A tyrosine on a β-strand of the head-to-tail stopper from Stormageddonvirus lay where both chains of an antibody Fv met this target, the heavy chain against its ring and the light chain along its backbone.

Target sequence: MYIRSCKGHRPPSLTEEIPMNDMMHRPEVSFPLRAIGKGEYEGTKVINGTKVVMNADKSMWAENTWSLHVWTVKADEDGYERYTLIHKSTEWSLKDCRMQAKMIATYEI

Starting Fv: VH: EVQLVESGGGLVQPGGSLRLSCAASGYTKDGSIFHWVRQAPGKGLEWVGYNRYGSGRTNYNEKFKGRFTISSDKSKNTAYLQMNSLRAEDTAVYYCSRSAGFGELDYWGQGTLVTVSS VL: DIQMTQSPSSLSASVGDRVTITCRASQAINDFLAWYQQKPGKAPKLLIYSASKLATGVPSRFSGSGSGTDFTLTISSLQPEDFATYYCQEVRTTPYTFGQGTKVEIK

Every structure and every verdict on binding here was computed, and none was measured. Numbering runs sequentially along each chain rather than by an antibody scheme. Antibody residues are marked heavy or light, and the rest are the target's.

That tyrosine was Y83. In the starting model, light CDR-L3 followed the strand from R82 to L85, heavy CDR-H2 faced the acidic E40, E42 and D57, and heavy CDR-H3 reached H69 and W71. Each mutant was built on the best design so far, the incumbent, and compared with it.

The first mutant, heavy S32Y with heavy G101S, was a better predicted binder and became the incumbent. Both original residues had only grazed the target. Heavy Y32 in CDR-H1 now rested against M60, while heavy S101 in CDR-H3 hydrogen-bonded to H69 through its backbone. Heavy D30 also no longer crowded the like-charged E40. Either change could have supplied the gain.

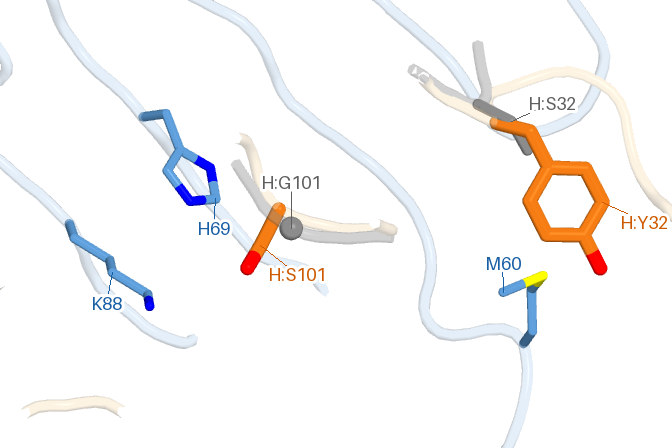
Heavy G101S and S32Y near M60, H69 and K88, with old side chains gray, new ones orange and target residues blue. Dashes in these pictures mark polar contacts in a single prediction; the description keeps to bonds found in a majority of the models.

Heavy A100Q was disfavored by the calculation. The CDR-H3 alanine had brushed M60, and glutamine reached far enough to hydrogen-bond with the K58 backbone. A new bond need not repay the cost of desolvating and immobilizing a flexible polar side chain, which may explain the result.

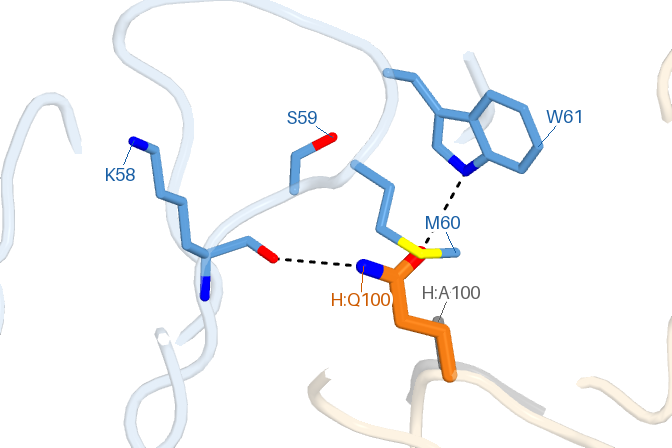
Heavy A100Q beside K58, S59, M60 and W61.

With heavy D106I, the modelled interaction got stronger, and the change was kept. Neither residue made lasting contact with the target. Elsewhere, heavy F102 gained packing against L85 and K88, while light T94 lost a backbone hydrogen bond to R82. The benefit was probably indirect, perhaps a resettling of CDR-H3 once the charge was gone.

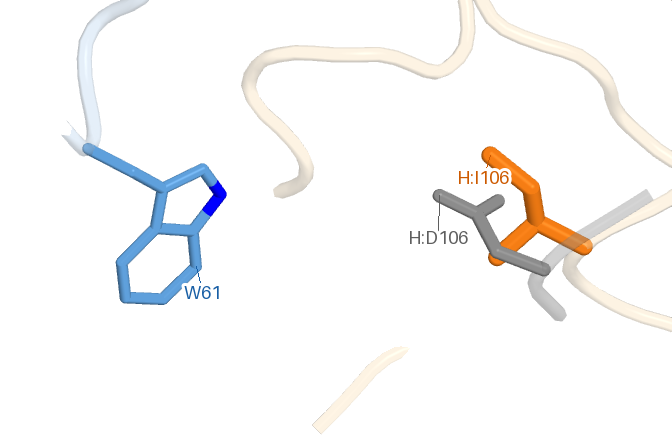
Heavy D106I, shown with W61.

Pairing heavy Y50F with heavy R52I gave a poorer predicted binder. In CDR-H2, heavy F50 sat more closely against Y83 than the tyrosine had. Heavy R52, however, had lain against I36 and N55 and formed salt bridges with E40 and D57, whereas isoleucine hardly reached the target. Removing a cation from this acidic patch was the likelier cause.

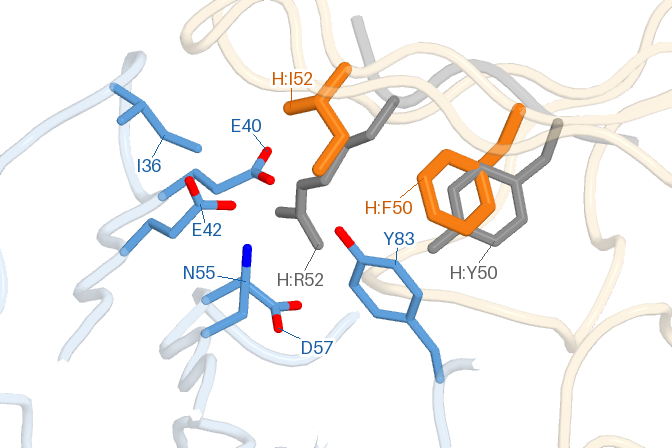
Heavy R52I and Y50F among I36, E40, E42, N55, D57 and Y83.

The calculation strongly disfavored heavy Y50R and F102M combined with light V91S and T94A. No reliable binding pose emerged, so new contacts could not be read. Heavy Y50 and light V91 had been marginal contacts, but heavy F102 had nestled among H69, W71, L85 and K88, and light T94 had hydrogen-bonded to the Y83 backbone. No single change could be blamed.

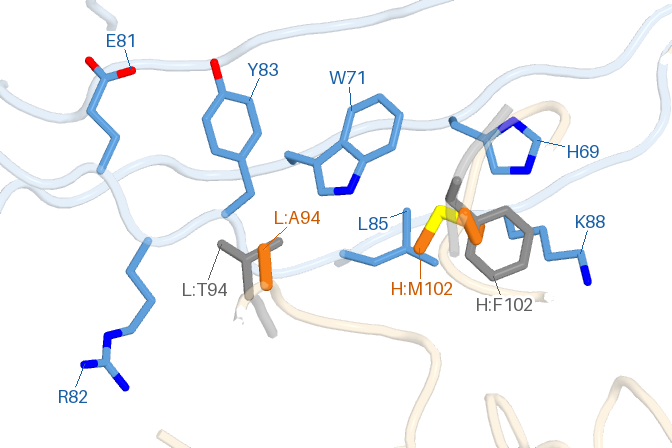
Heavy F102M and light T94A laid onto the incumbent's pose, near H69, W71, Y83 and L85.

Heavy N59Y alone made the modelled interaction much weaker. The CDR-H2 asparagine had hydrogen-bonded to the E81 backbone, and tyrosine found no stable partner. Heavy E62 also ended up near D78, another acid. This spot seemed to suit a compact amide better than a bulky ring.

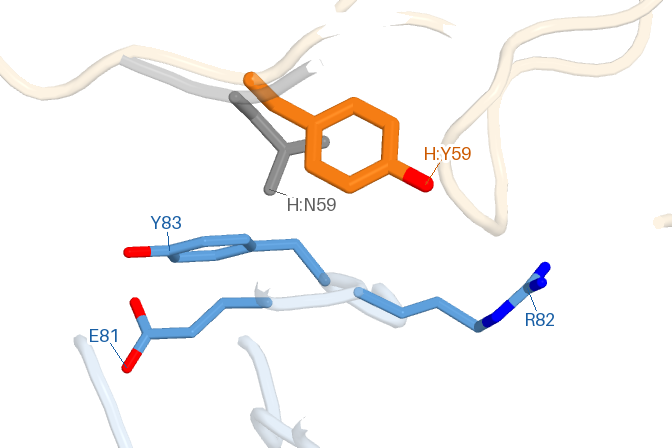
Heavy N59Y next to E81, R82 and Y83.

A mutant carrying heavy S55A and S101F was a far poorer predicted binder. Heavy S55 in CDR-H2 had touched I36 and hydrogen-bonded to E42, which alanine's methyl could not do. Heavy S101, which in the incumbent hydrogen-bonded to D57, gave way to a ring lying against W61, S67 and H69. The added packing apparently did not make up for the lost bonds to the acids.

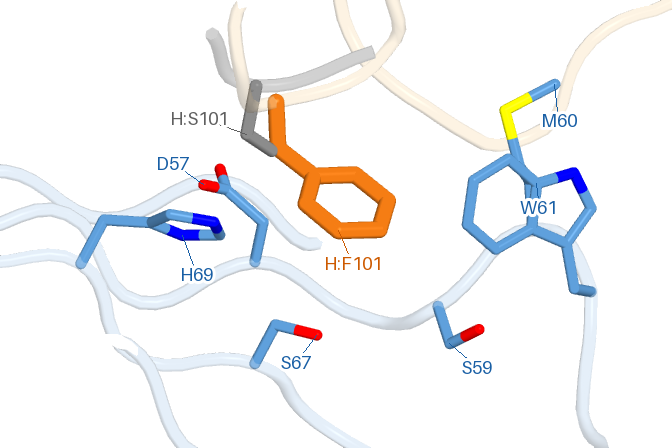
Heavy S101F with D57, W61, S67 and H69.

Heavy S55T and R57H, together with light V91L and Y96N, were heavily disfavored by the calculation. Heavy T55 kept a hydroxyl yet lost the bond to E42. Heavy R57 had bridged to E42 and hydrogen-bonded to N55; the shorter, mostly neutral histidine stayed against Y83 and bonded to it and E81 instead. The light positions had little contact before or after, so losing hold of E42 was a plausible cause.

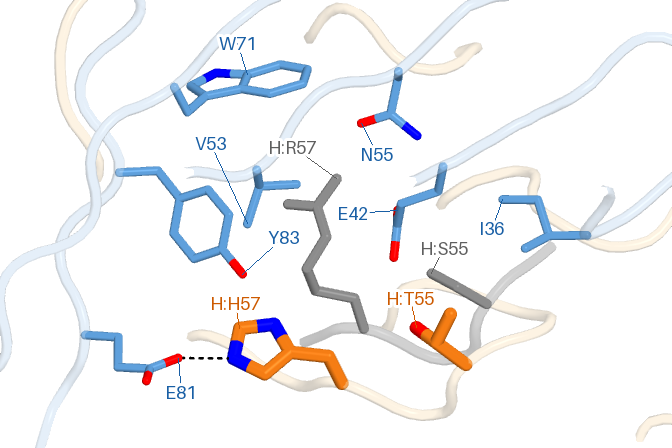
Heavy R57H and S55T around I36, E42, N55, E81 and Y83.

The modelled interaction weakened sharply with heavy Y50R, N59D and F102Y plus light T94V. The complex could not be placed with confidence. Aspartate lacked the donor group of heavy N59, valine lacked the hydroxyl of light T94, and heavy Y102 added a polar group to a closely packed ring. Any of these, or the new charge at heavy position 50, might have been responsible.

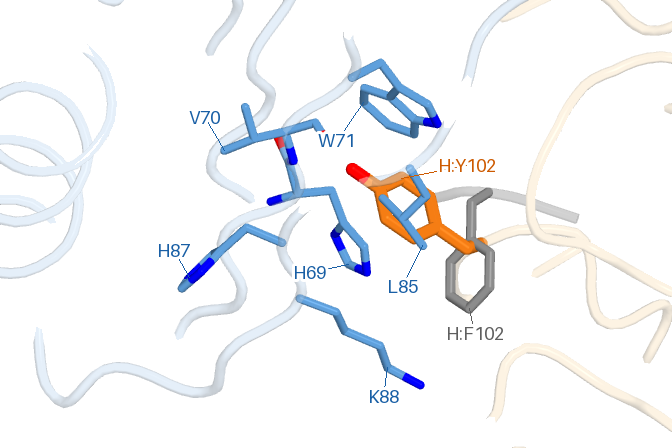
Heavy F102Y superposed on the incumbent's pose, with H69, W71, L85 and K88.

Heavy R57K produced a much poorer predicted binder. Lysine kept the charge but only skimmed E42, T44 and Y83, giving up arginine's salt bridge, its hydrogen bond to N55 and its packing against Y83. Heavy S55 lost its bond to E42 as well. As histidine had also fallen short, the position appeared to need the reach and flat, multiply bonding guanidinium of arginine.

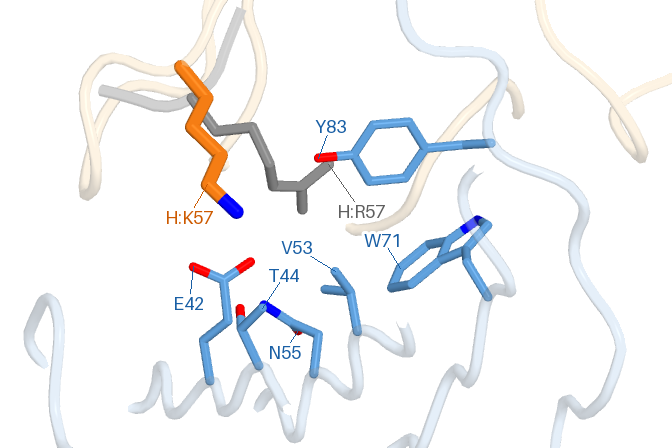
Heavy R57K facing E42, T44, N55 and Y83.

Next came heavy G54N with light R92G, T93I and T94I, which the calculation disfavored by a wide margin. Heavy N54 gained hydrogen bonds and packing at I36 and E40, where glycine had scarcely touched. CDR-L3 kept its backbone pairing with Y83 and L85, but lost the side-chain hydrogen bonds from light R92, T93 and T94 to L85, T84 and Y83, respectively. Backbone pairing with nonpolar packing may have been insufficient there, although heavy S55 and N59 lost bonds too.

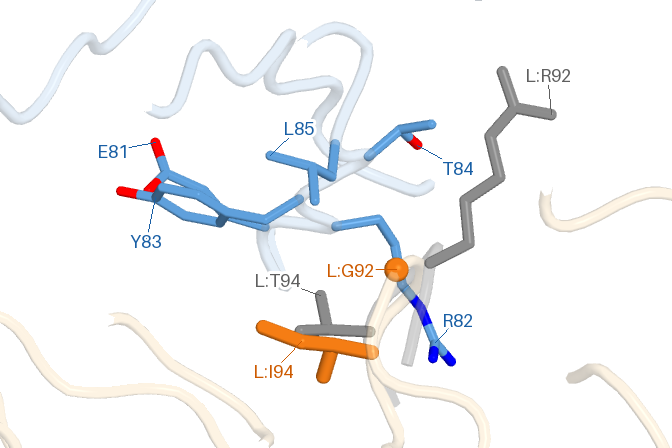
Light R92G and T94I along the strand from E81 to L85.

For heavy K29F, Y32S, G54R and S55G, the modelled interaction got far weaker. Heavy K29 had leaned on M60 and W61, but phenylalanine did not. In the incumbent, heavy Y32 lay against E40 and D57 and hydrogen-bonded to the K58 backbone, all of which serine gave up. Heavy G55 lost I36 and E42, and heavy R54 offered only packing against I36. The losses probably accumulated.

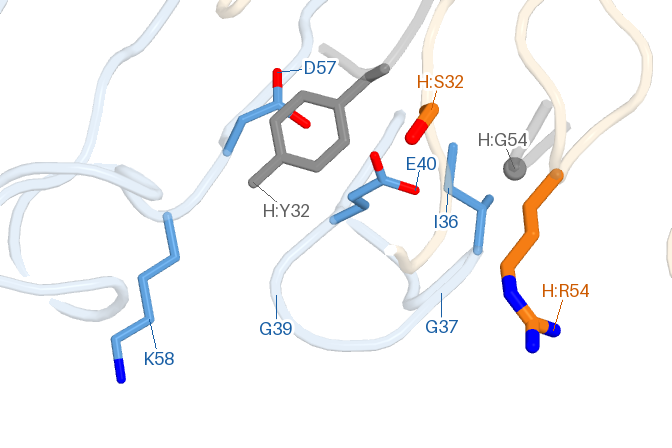
Heavy Y32S and G54R near I36, E40, D57 and K58.

Heavy Y27F and G54N with light F32I and R92K were favored by the calculation, and this mutant became the incumbent. Heavy N54 again lay against I36 and E40 and hydrogen-bonded to E40, this time with the CDR-L3 bonds intact, since light K92 reproduced arginine's contacts with T84 and L85. Light I32 in CDR-L1 retained L85 but not K88, and heavy F27 gave up a faint touch on M60. The asparagine made the clearest new contacts, though it was never tested alone.

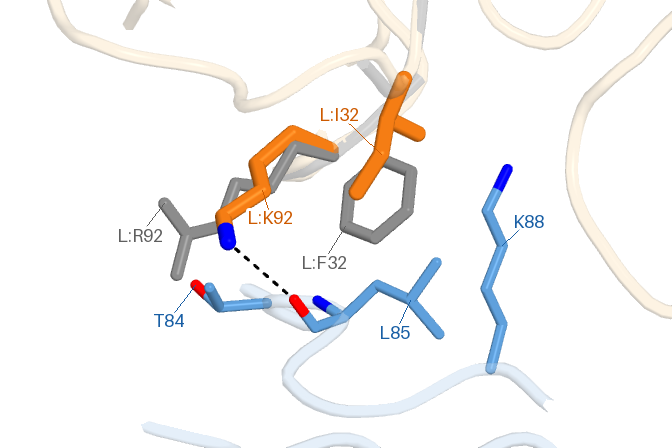
Light R92K and F32I beside T84, L85 and K88.

Combining heavy N54V, N59G and Y107I with light T93Q yielded a markedly poorer predicted binder. Heavy V54 kept I36 but lost E40, heavy G59 lost E81 and Y83, and heavy I107 dropped a slight contact with W61. Light Q93 still bonded to T84 and added R82. Removing the asparagine amides likely outweighed that addition, and heavy S101 and F102 also slipped from H69.

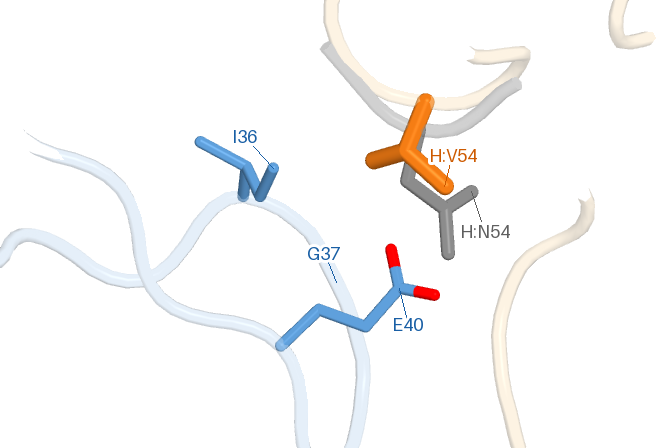
Heavy N54V with I36, G37 and E40.

The modelled interaction got weaker with heavy D30Y, R52N, N54R and F102W. Heavy Y30 traded W61 for K58 and M60. Heavy R54 formed a salt bridge with E40, but heavy N52 gave up arginine's contacts with I36, N55, E40 and D57. Heavy W102 kept only H69 of phenylalanine's partners. The relocated arginine seemed an incomplete substitute, and the indole may have been too large.

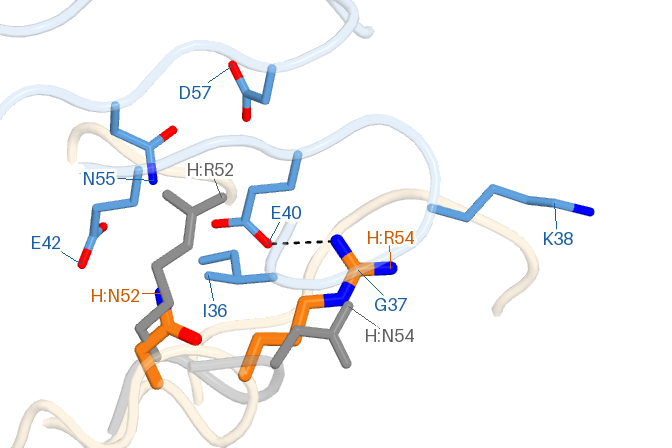
Heavy N54R and R52N among I36, G37, E40, N55 and D57.

Heavy S55Y with light S50E, K92I and T94Y was strongly disfavored by the calculation. No trustworthy arrangement of the complex was found. Large rings had replaced the small hydroxyl side chains bonding to E42 and Y83, and light I92 could not offer lysine's side-chain hydrogen bond. Light E50 in CDR-L2 might have paired with K88, the serine's former partner, but its effect could not be separated.

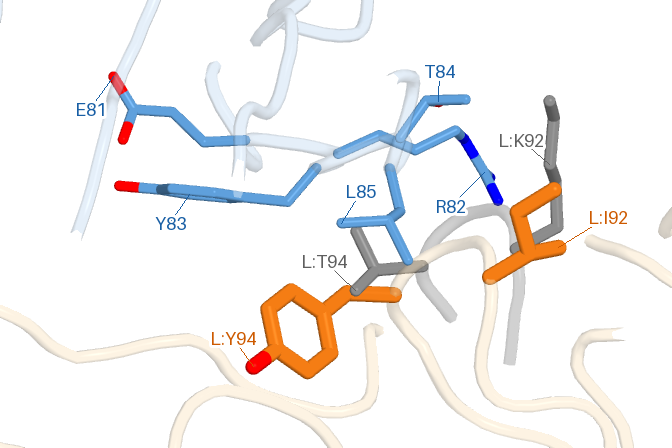
Light T94Y and K92I placed on the incumbent's pose, alongside residues E81 to L85.

The best design overall carried heavy Y27F, S32Y, G54N, G101S and D106I with light F32I and R92K. It was a far better predicted binder than the starting Fv, and its interface was modelled with confidence.

Final Fv: VH: EVQLVESGGGLVQPGGSLRLSCAASGFTKDGYIFHWVRQAPGKGLEWVGYNRYNSGRTNYNEKFKGRFTISSDKSKNTAYLQMNSLRAEDTAVYYCSRSASFGELIYWGQGTLVTVSS VL: DIQMTQSPSSLSASVGDRVTITCRASQAINDILAWYQQKPGKAPKLLIYSASKLATGVPSRFSGSGSGTDFTLTISSLQPEDFATYYCQEVKTTPYTFGQGTKVEIK

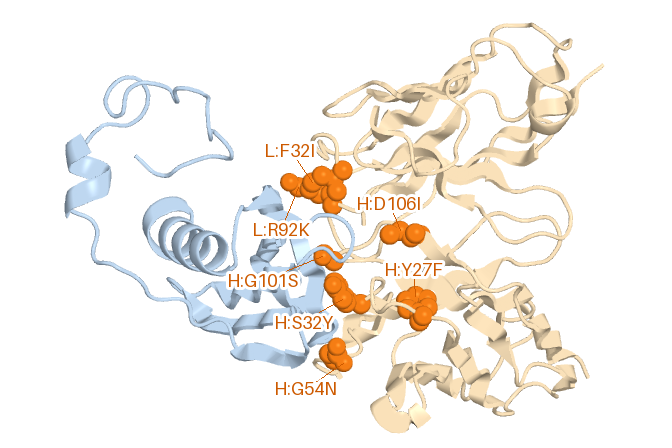
The whole final complex, with the target pale blue, the Fv pale orange and side chains that differ from the start as orange spheres.

Against this target, the predictions favor cations and hydrogen-bond donors facing the acidic patch: arginine at heavy 52 for E40 and D57, arginine at heavy 57 for E42, N55 and Y83, asparagine at heavy 54, and serine at heavy 55 and 101. They favor tyrosine at heavy 32, asparagine at heavy 59 for the E81 backbone, and phenylalanine at heavy 102 among H69, W71, L85 and K88. Along the Y83 strand, they favor backbone pairing supported by lysine or arginine at light 92 and threonines at light 93 and 94. The evidence is most direct for heavy 57 and 59, as most other positions changed in groups.

The predictions argue against lysine at heavy 57, bulk at heavy 59, glutamine at heavy 100, and trading established hydrogen bonds for nonpolar contact. They also reward looking just outside the interface, where isoleucine at heavy 106 was favored over aspartate without itself holding the target.